Designing a minibinder for a Xenorhabdus phage integrase SAM-like domain-containing protein

The target is a phage integrase SAM-like domain-containing protein from Xenorhabdus, possibly just one domain of it.

Target sequence: MLRRAEKISWDELLEEYFRSHMLRPTTKRSYDEVKRGFVNFMGETMLPEEVTHRDVLRWRCYLLGQKKQSVHSWNNKVVHLWAIFNFGIEKRLLPNSQNPFNGVTGKK

Starting minibinder: SDDSDMADALSRFVERNRAAGGASDEELAKELKKLLKRFLSDDAAEAFADALMFMAGEDGSILDPLERYVEAMRKLQ

Every structure and binding outcome here is a computed prediction, and none has been measured in an experiment.

1. Problem: The binder's D5 and Q77, both in loops, touch the target's K107, and D5 forms a salt bridge with it. Rate D5Q+Q77D as positive, negative or null for predicted affinity. Solution: Negative, most likely. The variant has no reliably modelled position on the target. Moving the negative charge to the binder's last residue may fail to replace the salt bridge, though the effects of the two swaps cannot be separated. The starting design remains the best so far.

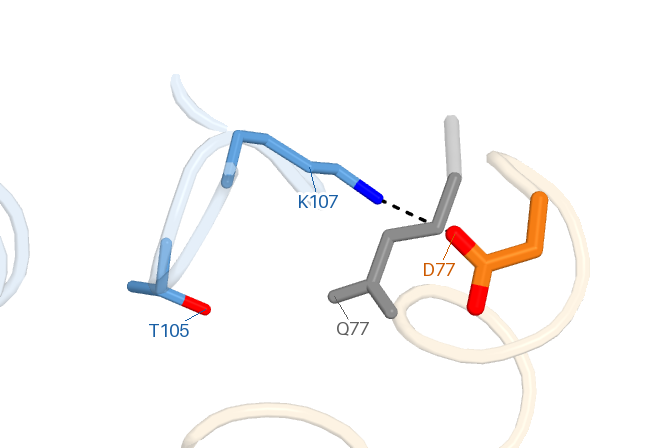
Q77D beside the target's T105 and K107, with the old side chain in gray, the new one in orange and target residues in blue. Here and below, any dashes link polar atoms that lie close in one sampled model; some don't hold up in repeat predictions, and the text doesn't count them.

2. Problem: In the binder's second helix, the backbone of F39 hydrogen-bonds to the target's H72. In its third, D43 hydrogen-bonds to the target's T27 and S30. Is F39Y+D43Q likely to be harmful to binding? Solution: Yes, likely harmful. Y39 keeps the backbone bond and reaches the target's K108, but Q43 only grazes T26, S30 and H80, and contacts shift elsewhere. Losing the aspartate's hydrogen bonds is a plausible cause, although either swap could be responsible. Neither is kept.

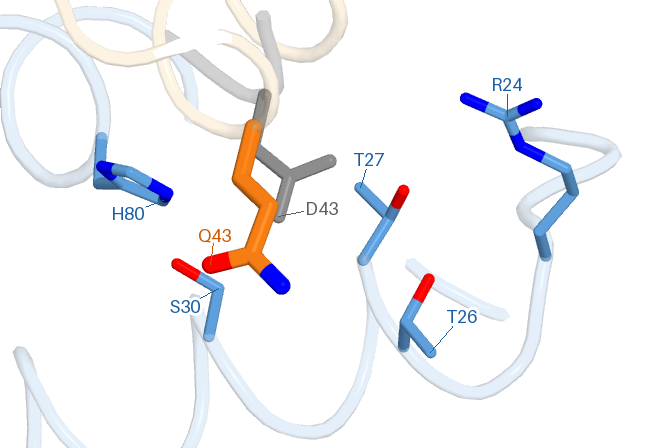
D43Q with the target's R24, T26, T27, S30 and H80.

3. Problem: A72, in the binder's fourth helix, rests against the target's N102. Is the A72G variant expected to bind the target worse? Solution: Yes, worse, and the predicted complex becomes uncertain. Glycine removes the methyl group available for packing and makes a helix more flexible, either of which could loosen this part of the interface. Alanine stays.

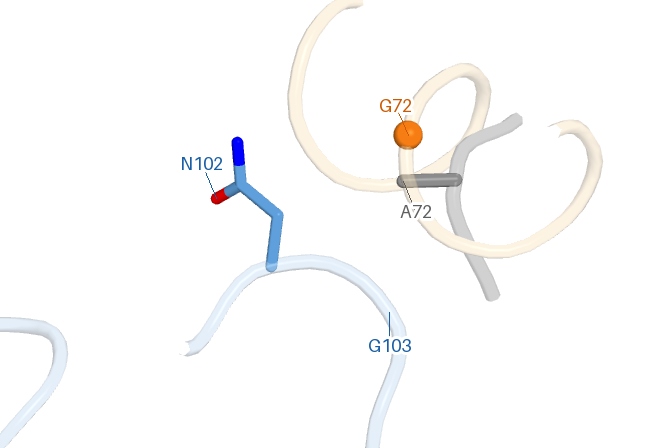
A72G next to the target's N102 and G103.

4. Problem: R38, in the binder's second helix, has no consistent contact with the target. How does R38Y look for binding? Solution: Poor; predicted binding deteriorates. Y38 makes no lasting contact either, so the contacts do not explain the result. The swap is dropped.

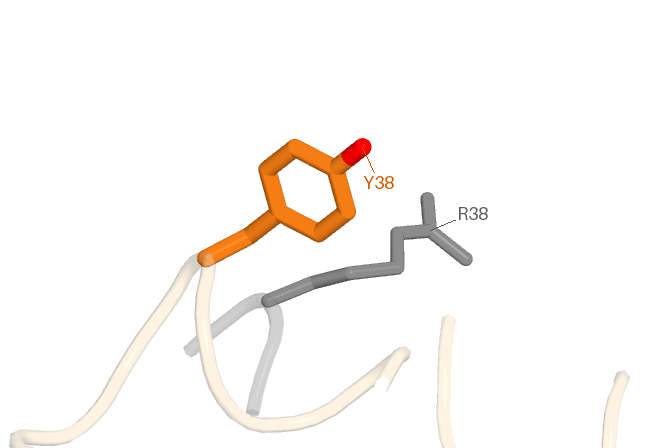
R38Y, with no target residue close enough to be drawn.

5. Problem: M55, in the binder's third helix, lies against the target's W82 and N86. True or false: M55N makes the design a weaker binder in the prediction. Solution: True, it is predicted to become weaker, and its placement on the target is unreliable. Asparagine is short and polar, so it probably covers the tryptophan ring less well than a hydrophobic side chain does. The swap is discarded.

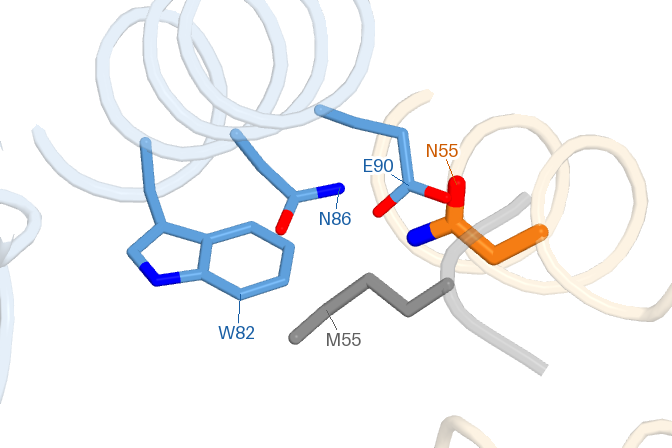
M55N with the target's W82, N86 and E90.

6. Problem: The binder's terminal Q77 touches the target's K107. Does Q77Y weaken or strengthen predicted binding? Solution: It weakens it. Y77 finds no steady partner, and the modelled interface shifts. Among the changes, the binder's E46 gains a salt bridge to the target's R24, while its A51, F54 and Y69 lose contact with W82, E90 and G103, respectively. The ring seems to offer nothing in exchange for the K107 contact, and Q77 stays.

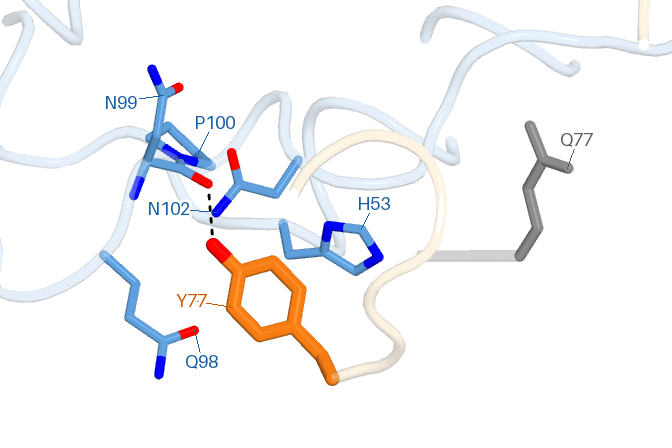
Q77Y, with the old binder laid onto the new pose, near the target's H53, Q98, N99, P100 and N102.

7. Problem: L76, in the binder's fourth helix, sits against G103 and V104 in a target loop. Rate L76A as positive, negative or null for predicted affinity. Solution: Negative, most likely. A76 touches the target's N102 instead, and the binder's Y69 loses both its contact with G103 and its hydrogen bond to T105. Alanine gives up leucine's reach and supplies no polar group in return, which may leave the loop less firmly held. The swap is not kept.

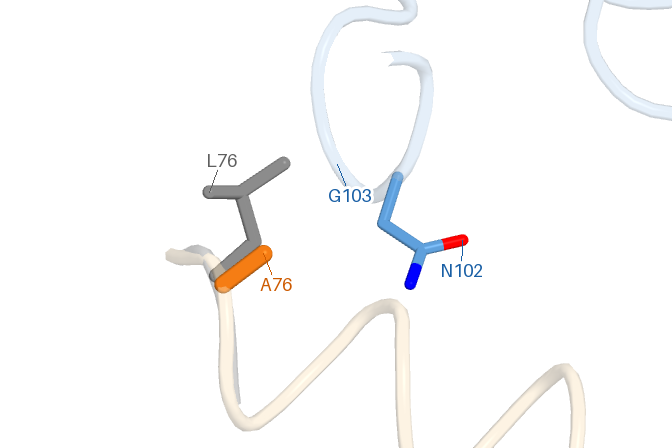
L76A, with the old binder laid onto the new pose, beside the target's N102 and G103.

8. Problem: L40, in the loop between the binder's second and third helices, nestles against N75 and V79 on a target helix. Is L40Y likely to be harmful to binding? Solution: Yes, likely very harmful. No dependable arrangement of the two proteins emerges. Tyrosine's long, rigid ring and polar tip probably fit badly in a space that suits leucine, so L40 stays.

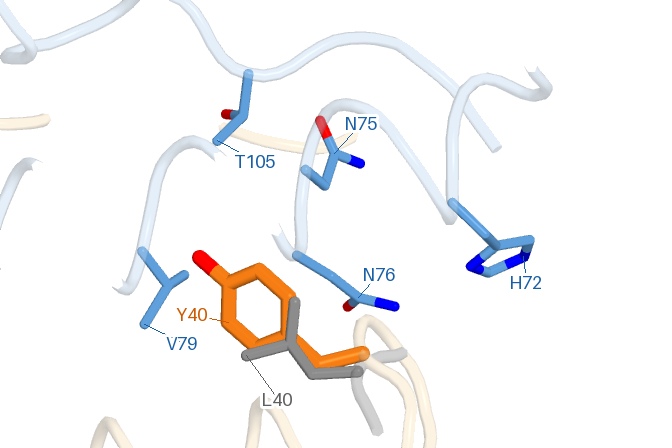
L40Y among the target's H72, N75, N76, V79 and T105.

9. Problem: Y69, in the binder's fourth helix, contacts the target's W82, N102 and G103 and hydrogen-bonds to T105. Is the Y69I variant expected to bind the target worse? Solution: Yes, much worse, with no trustworthy model of the complex. Isoleucine is hydrophobic, but it lacks the ring and hydroxyl that appear to let tyrosine span the target's W82 and the adjacent loop. Tyrosine is retained.

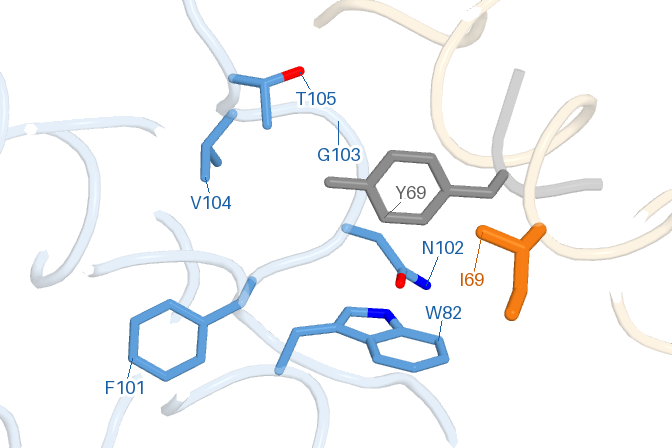
Y69I with the target's W82 and the loop from F101 to T105.

10. Problem: A44, early in the binder's third helix, lies against the target's N76. How does A44W look for binding? Solution: Very poor; predicted binding deteriorates sharply, and the binder's position becomes uncertain. The helices seem to approach closely here, leaving room for a methyl group but not for tryptophan's double ring. The swap is dropped.

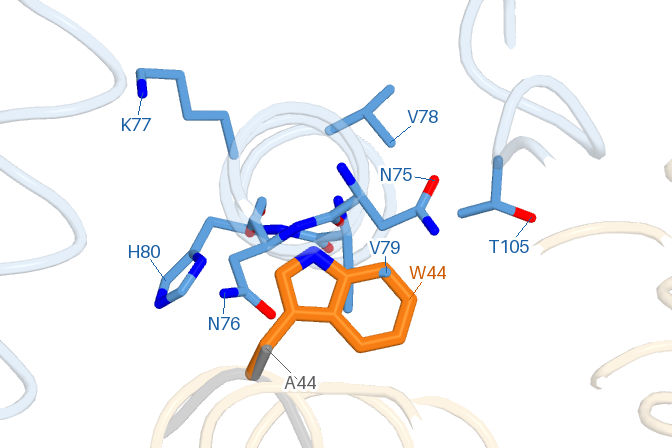
A44W, with the variant laid onto the earlier design's pose, beside the target's N75 to H80 and T105.

11. Problem: The binder's loop residue S41 makes a backbone hydrogen bond to the target's N76. True or false: S41T makes the design a weaker binder in the prediction. Solution: True, it is predicted to become far weaker, and it cannot be placed reliably. Threonine keeps the hydroxyl but adds a methyl group close to the backbone. That branch may crowd the turn or disturb the geometry the bond needs. Serine stays.

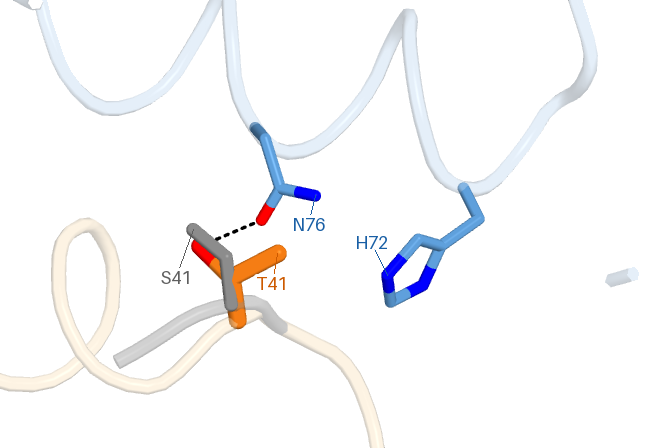
S41T near the target's H72 and N76.

12. Problem: The binder's M55 meets the target's W82 and N86 from the third helix. Does M55L weaken or strengthen predicted binding? Solution: It strengthens it greatly. L55 keeps both contacts and also touches the target's E90. Leucine is hydrophobic like methionine but less flexible, so it may settle more snugly against W82. Asparagine has a similar shape and fares badly in step 5, which suggests that nonpolar character matters. The M55L variant becomes the best design so far.

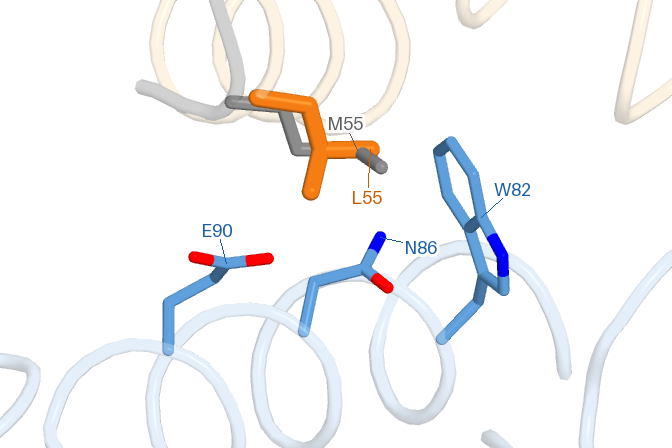
M55L with the target's W82, N86 and E90.

13. Problem: In the design carrying M55L, F48 of the binder's third helix presses against the target's V79 and W82. Rate F48V as positive, negative or null for predicted affinity. Solution: Strongly negative, most likely, and the modelled complex is unreliable. Valine is much smaller than phenylalanine and less suited to a helix, and it probably leaves a gap over this hydrophobic patch. F48 is retained.

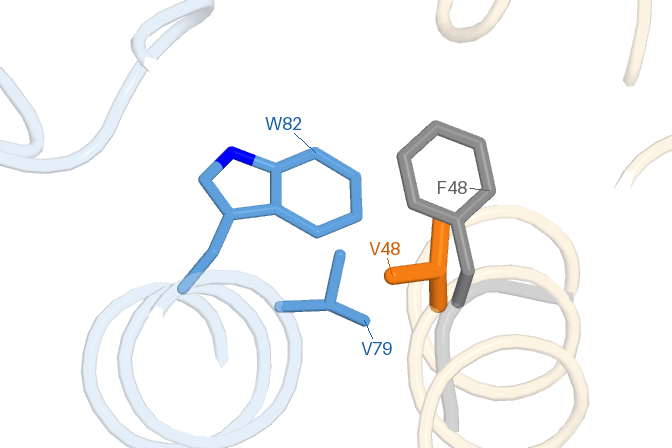
F48V, with the variant laid onto the earlier design's pose, facing the target's V79 and W82.

14. Problem: A72, in the binder's fourth helix, touches the target's N102. Is A72V likely to be harmful to binding? Solution: Yes, likely very harmful. V72 touches both N102 and G103, so the added contact does not account for the loss. Its branched side chain may crowd the target loop or strain the binder's helix. With glycine also unfavorable in step 3, alanine appears to offer a suitable size and good helix stability, and it stays.

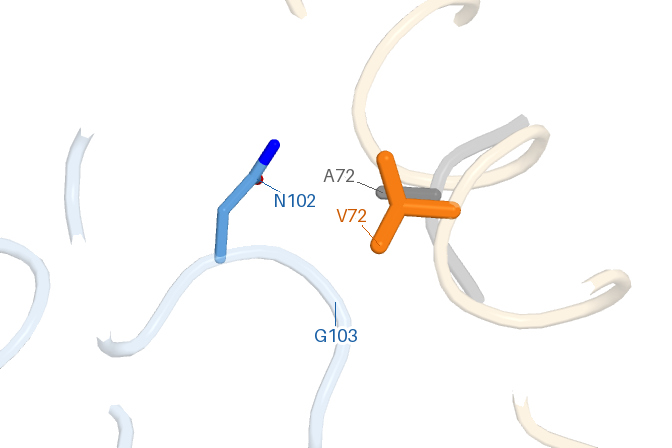
A72V against the target's N102 and G103.

15. Problem: In the best design so far, the binder's L76 lies against the target's H53 and V104. Is the L76N variant expected to bind the target worse? Solution: No, better. The binder's new N76 hydrogen-bonds to the target's H53 and to the backbone of N102 and G103. An amide can both donate and accept hydrogen bonds, which probably suits the loop's exposed backbone. Neither leucine nor the alanine of step 7 can do this with its side chain. L76N is carried forward with M55L.

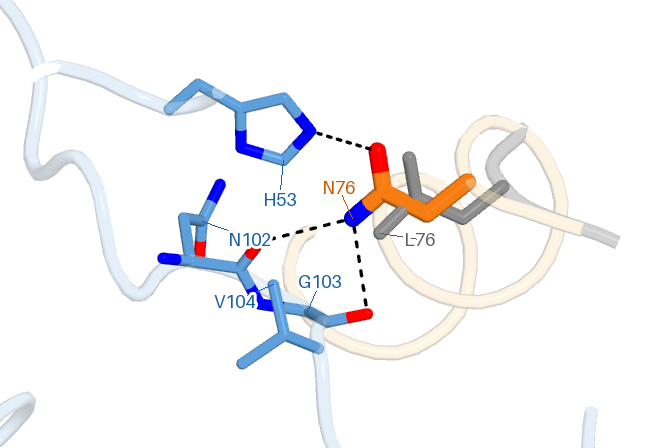
L76N with the target's H53, N102, G103 and V104.

16. Problem: E31, in the binder's second helix, has no regular partner on the target, while A51, in its third, touches the target's W82 and A83. How does E31S+A51S look for binding? Solution: Promising: predicted binding improves. S31 likewise makes no steady contact. S51 keeps alanine's contacts and adds a hydrogen bond to the target's N86, and the binder's L55 picks up its contact with E90 again. A small hydroxyl reaching N86 is a plausible explanation, but neither swap is tested alone. Both join the best design so far.

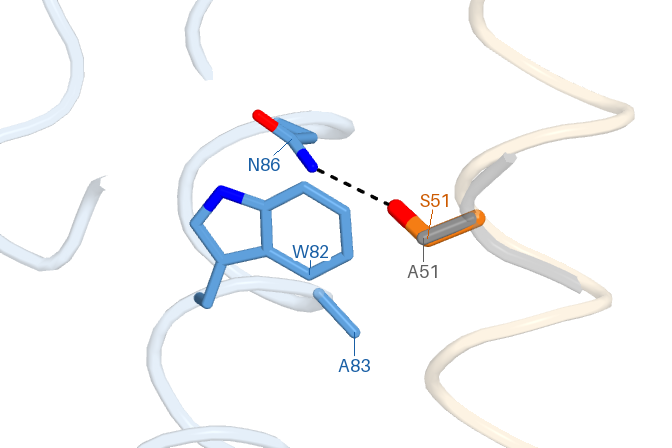
A51S with the target's W82, A83 and N86.

17. Problem: The binder's R38 has no consistent target contact, and M73, in its fourth helix, rests on the target's G103 and T105. True or false: R38Q+M73Q makes the design a weaker binder in the prediction. Solution: True, it is predicted to become weaker. Q38 has no steady partner. Q73 keeps methionine's contacts and hydrogen-bonds to the target's T105 and to the backbone of V104 and T105, and the binder's D43 gains a bond to S30. However, the binder's Y69 and A72 lose contact with N102, and its L55 with E90. The new bonds may come at the expense of packing, though R38Q could also contribute. Both swaps are dropped.

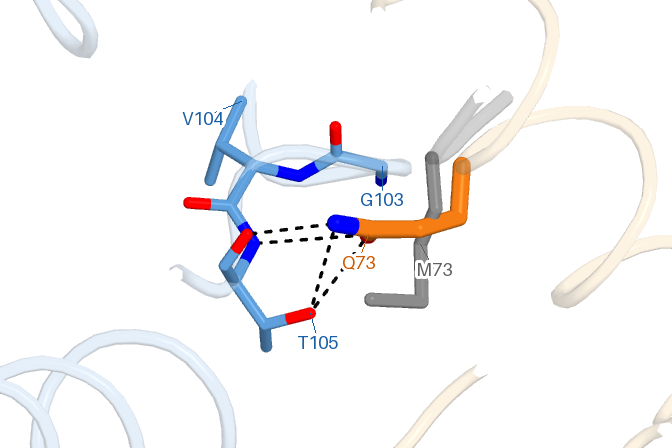
M73Q beside the target's G103, V104 and T105.

18. Problem: The binder's S51 touches the target's W82 and A83 and hydrogen-bonds to N86. Does S51W weaken or strengthen predicted binding? Solution: It weakens it greatly, leaving no credible placement on the target. Tryptophan removes the hydroxyl and is probably too bulky for a site that accommodates alanine or serine. S51 stays.

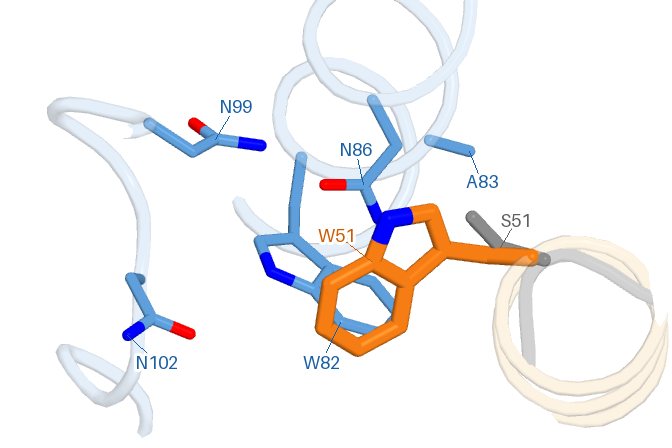
S51W, with the variant laid onto the earlier design's pose, among the target's W82, A83, N86, N99 and N102.

19. Problem: The binder's M73 lies along G103 and T105 of the target loop. Rate M73H as positive, negative or null for predicted affinity. Solution: Negative, most likely. H73 still touches G103 and hydrogen-bonds to the backbone of T105, but it no longer packs against T105, and the binder's L55 loses contact with W82. As in step 17, a polar replacement gains hydrogen bonding while packing suffers elsewhere, which suggests that flexible, nonpolar methionine fits better. M73 is retained.

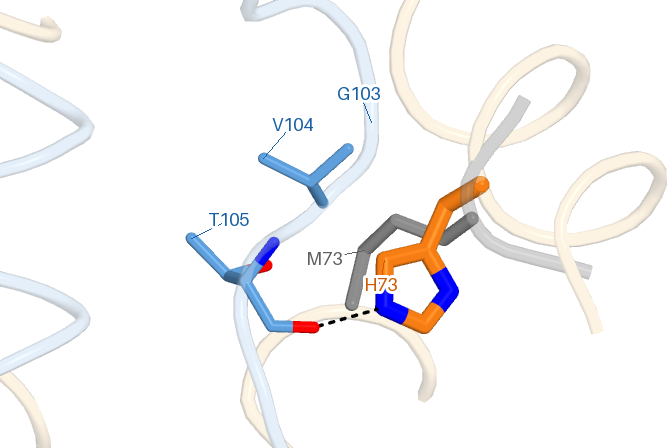
M73H beside the target's G103, V104 and T105.

The best design overall comes from step 16 and carries E31S+A51S+M55L+L76N. It is predicted to bind far better than the starting design, and its interface is modelled with confidence.

Final minibinder: SDDSDMADALSRFVERNRAAGGASDEELAKSLKKLLKRFLSDDAAEAFADSLMFLAGEDGSILDPLERYVEAMRKNQ

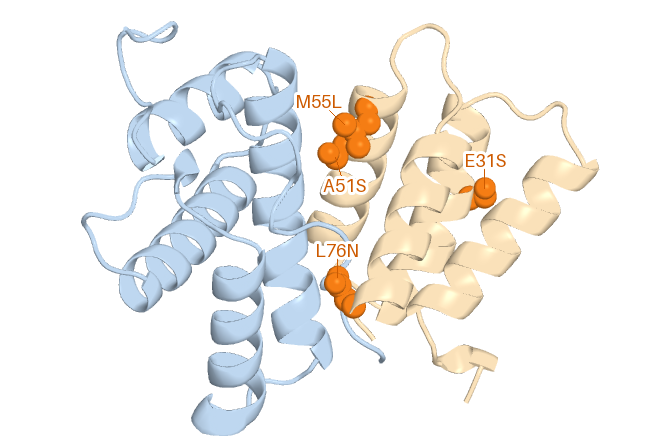
The whole final complex, with the target in pale blue, the binder in pale orange and the side chains that differ from the start as orange spheres.

What does this target want from a binder? The predictions favor hydrophobic packing around the target's V79 and W82, carried by the binder's L40, F48, L52, L55 and Y69. They prefer leucine at binder positions 40 and 55, an aromatic ring at 48, and tyrosine at 69, whose hydroxyl can reach the target's T105. The binder's F54 extends the interface to F87, E90 and K91, although neither it nor L52 is varied here.

Where the chains come close, the predictions favor small binder residues: alanine at 44 and 72, and serine at 41 and 51, the last supported only together with E31S. The binder's F39 and S41 make backbone hydrogen bonds to the target's H72 and N76, and its D43 forms a salt bridge with R24 in the final model. Along the target loop from N102 to T105, the preference depends on position, with a hydrogen-bonding asparagine at binder position 76 but methionine at 73.

The predictions disfavor large rings at binder positions 40, 44, 51 and 77, branching next to the backbone at 41 and 72, and glycine at 72. They also disfavor losing the ring at 48 or 69, alanine at 76, and the polar replacements tried at 55 and 73. An added hydrogen bond appears most useful when the surrounding packing survives.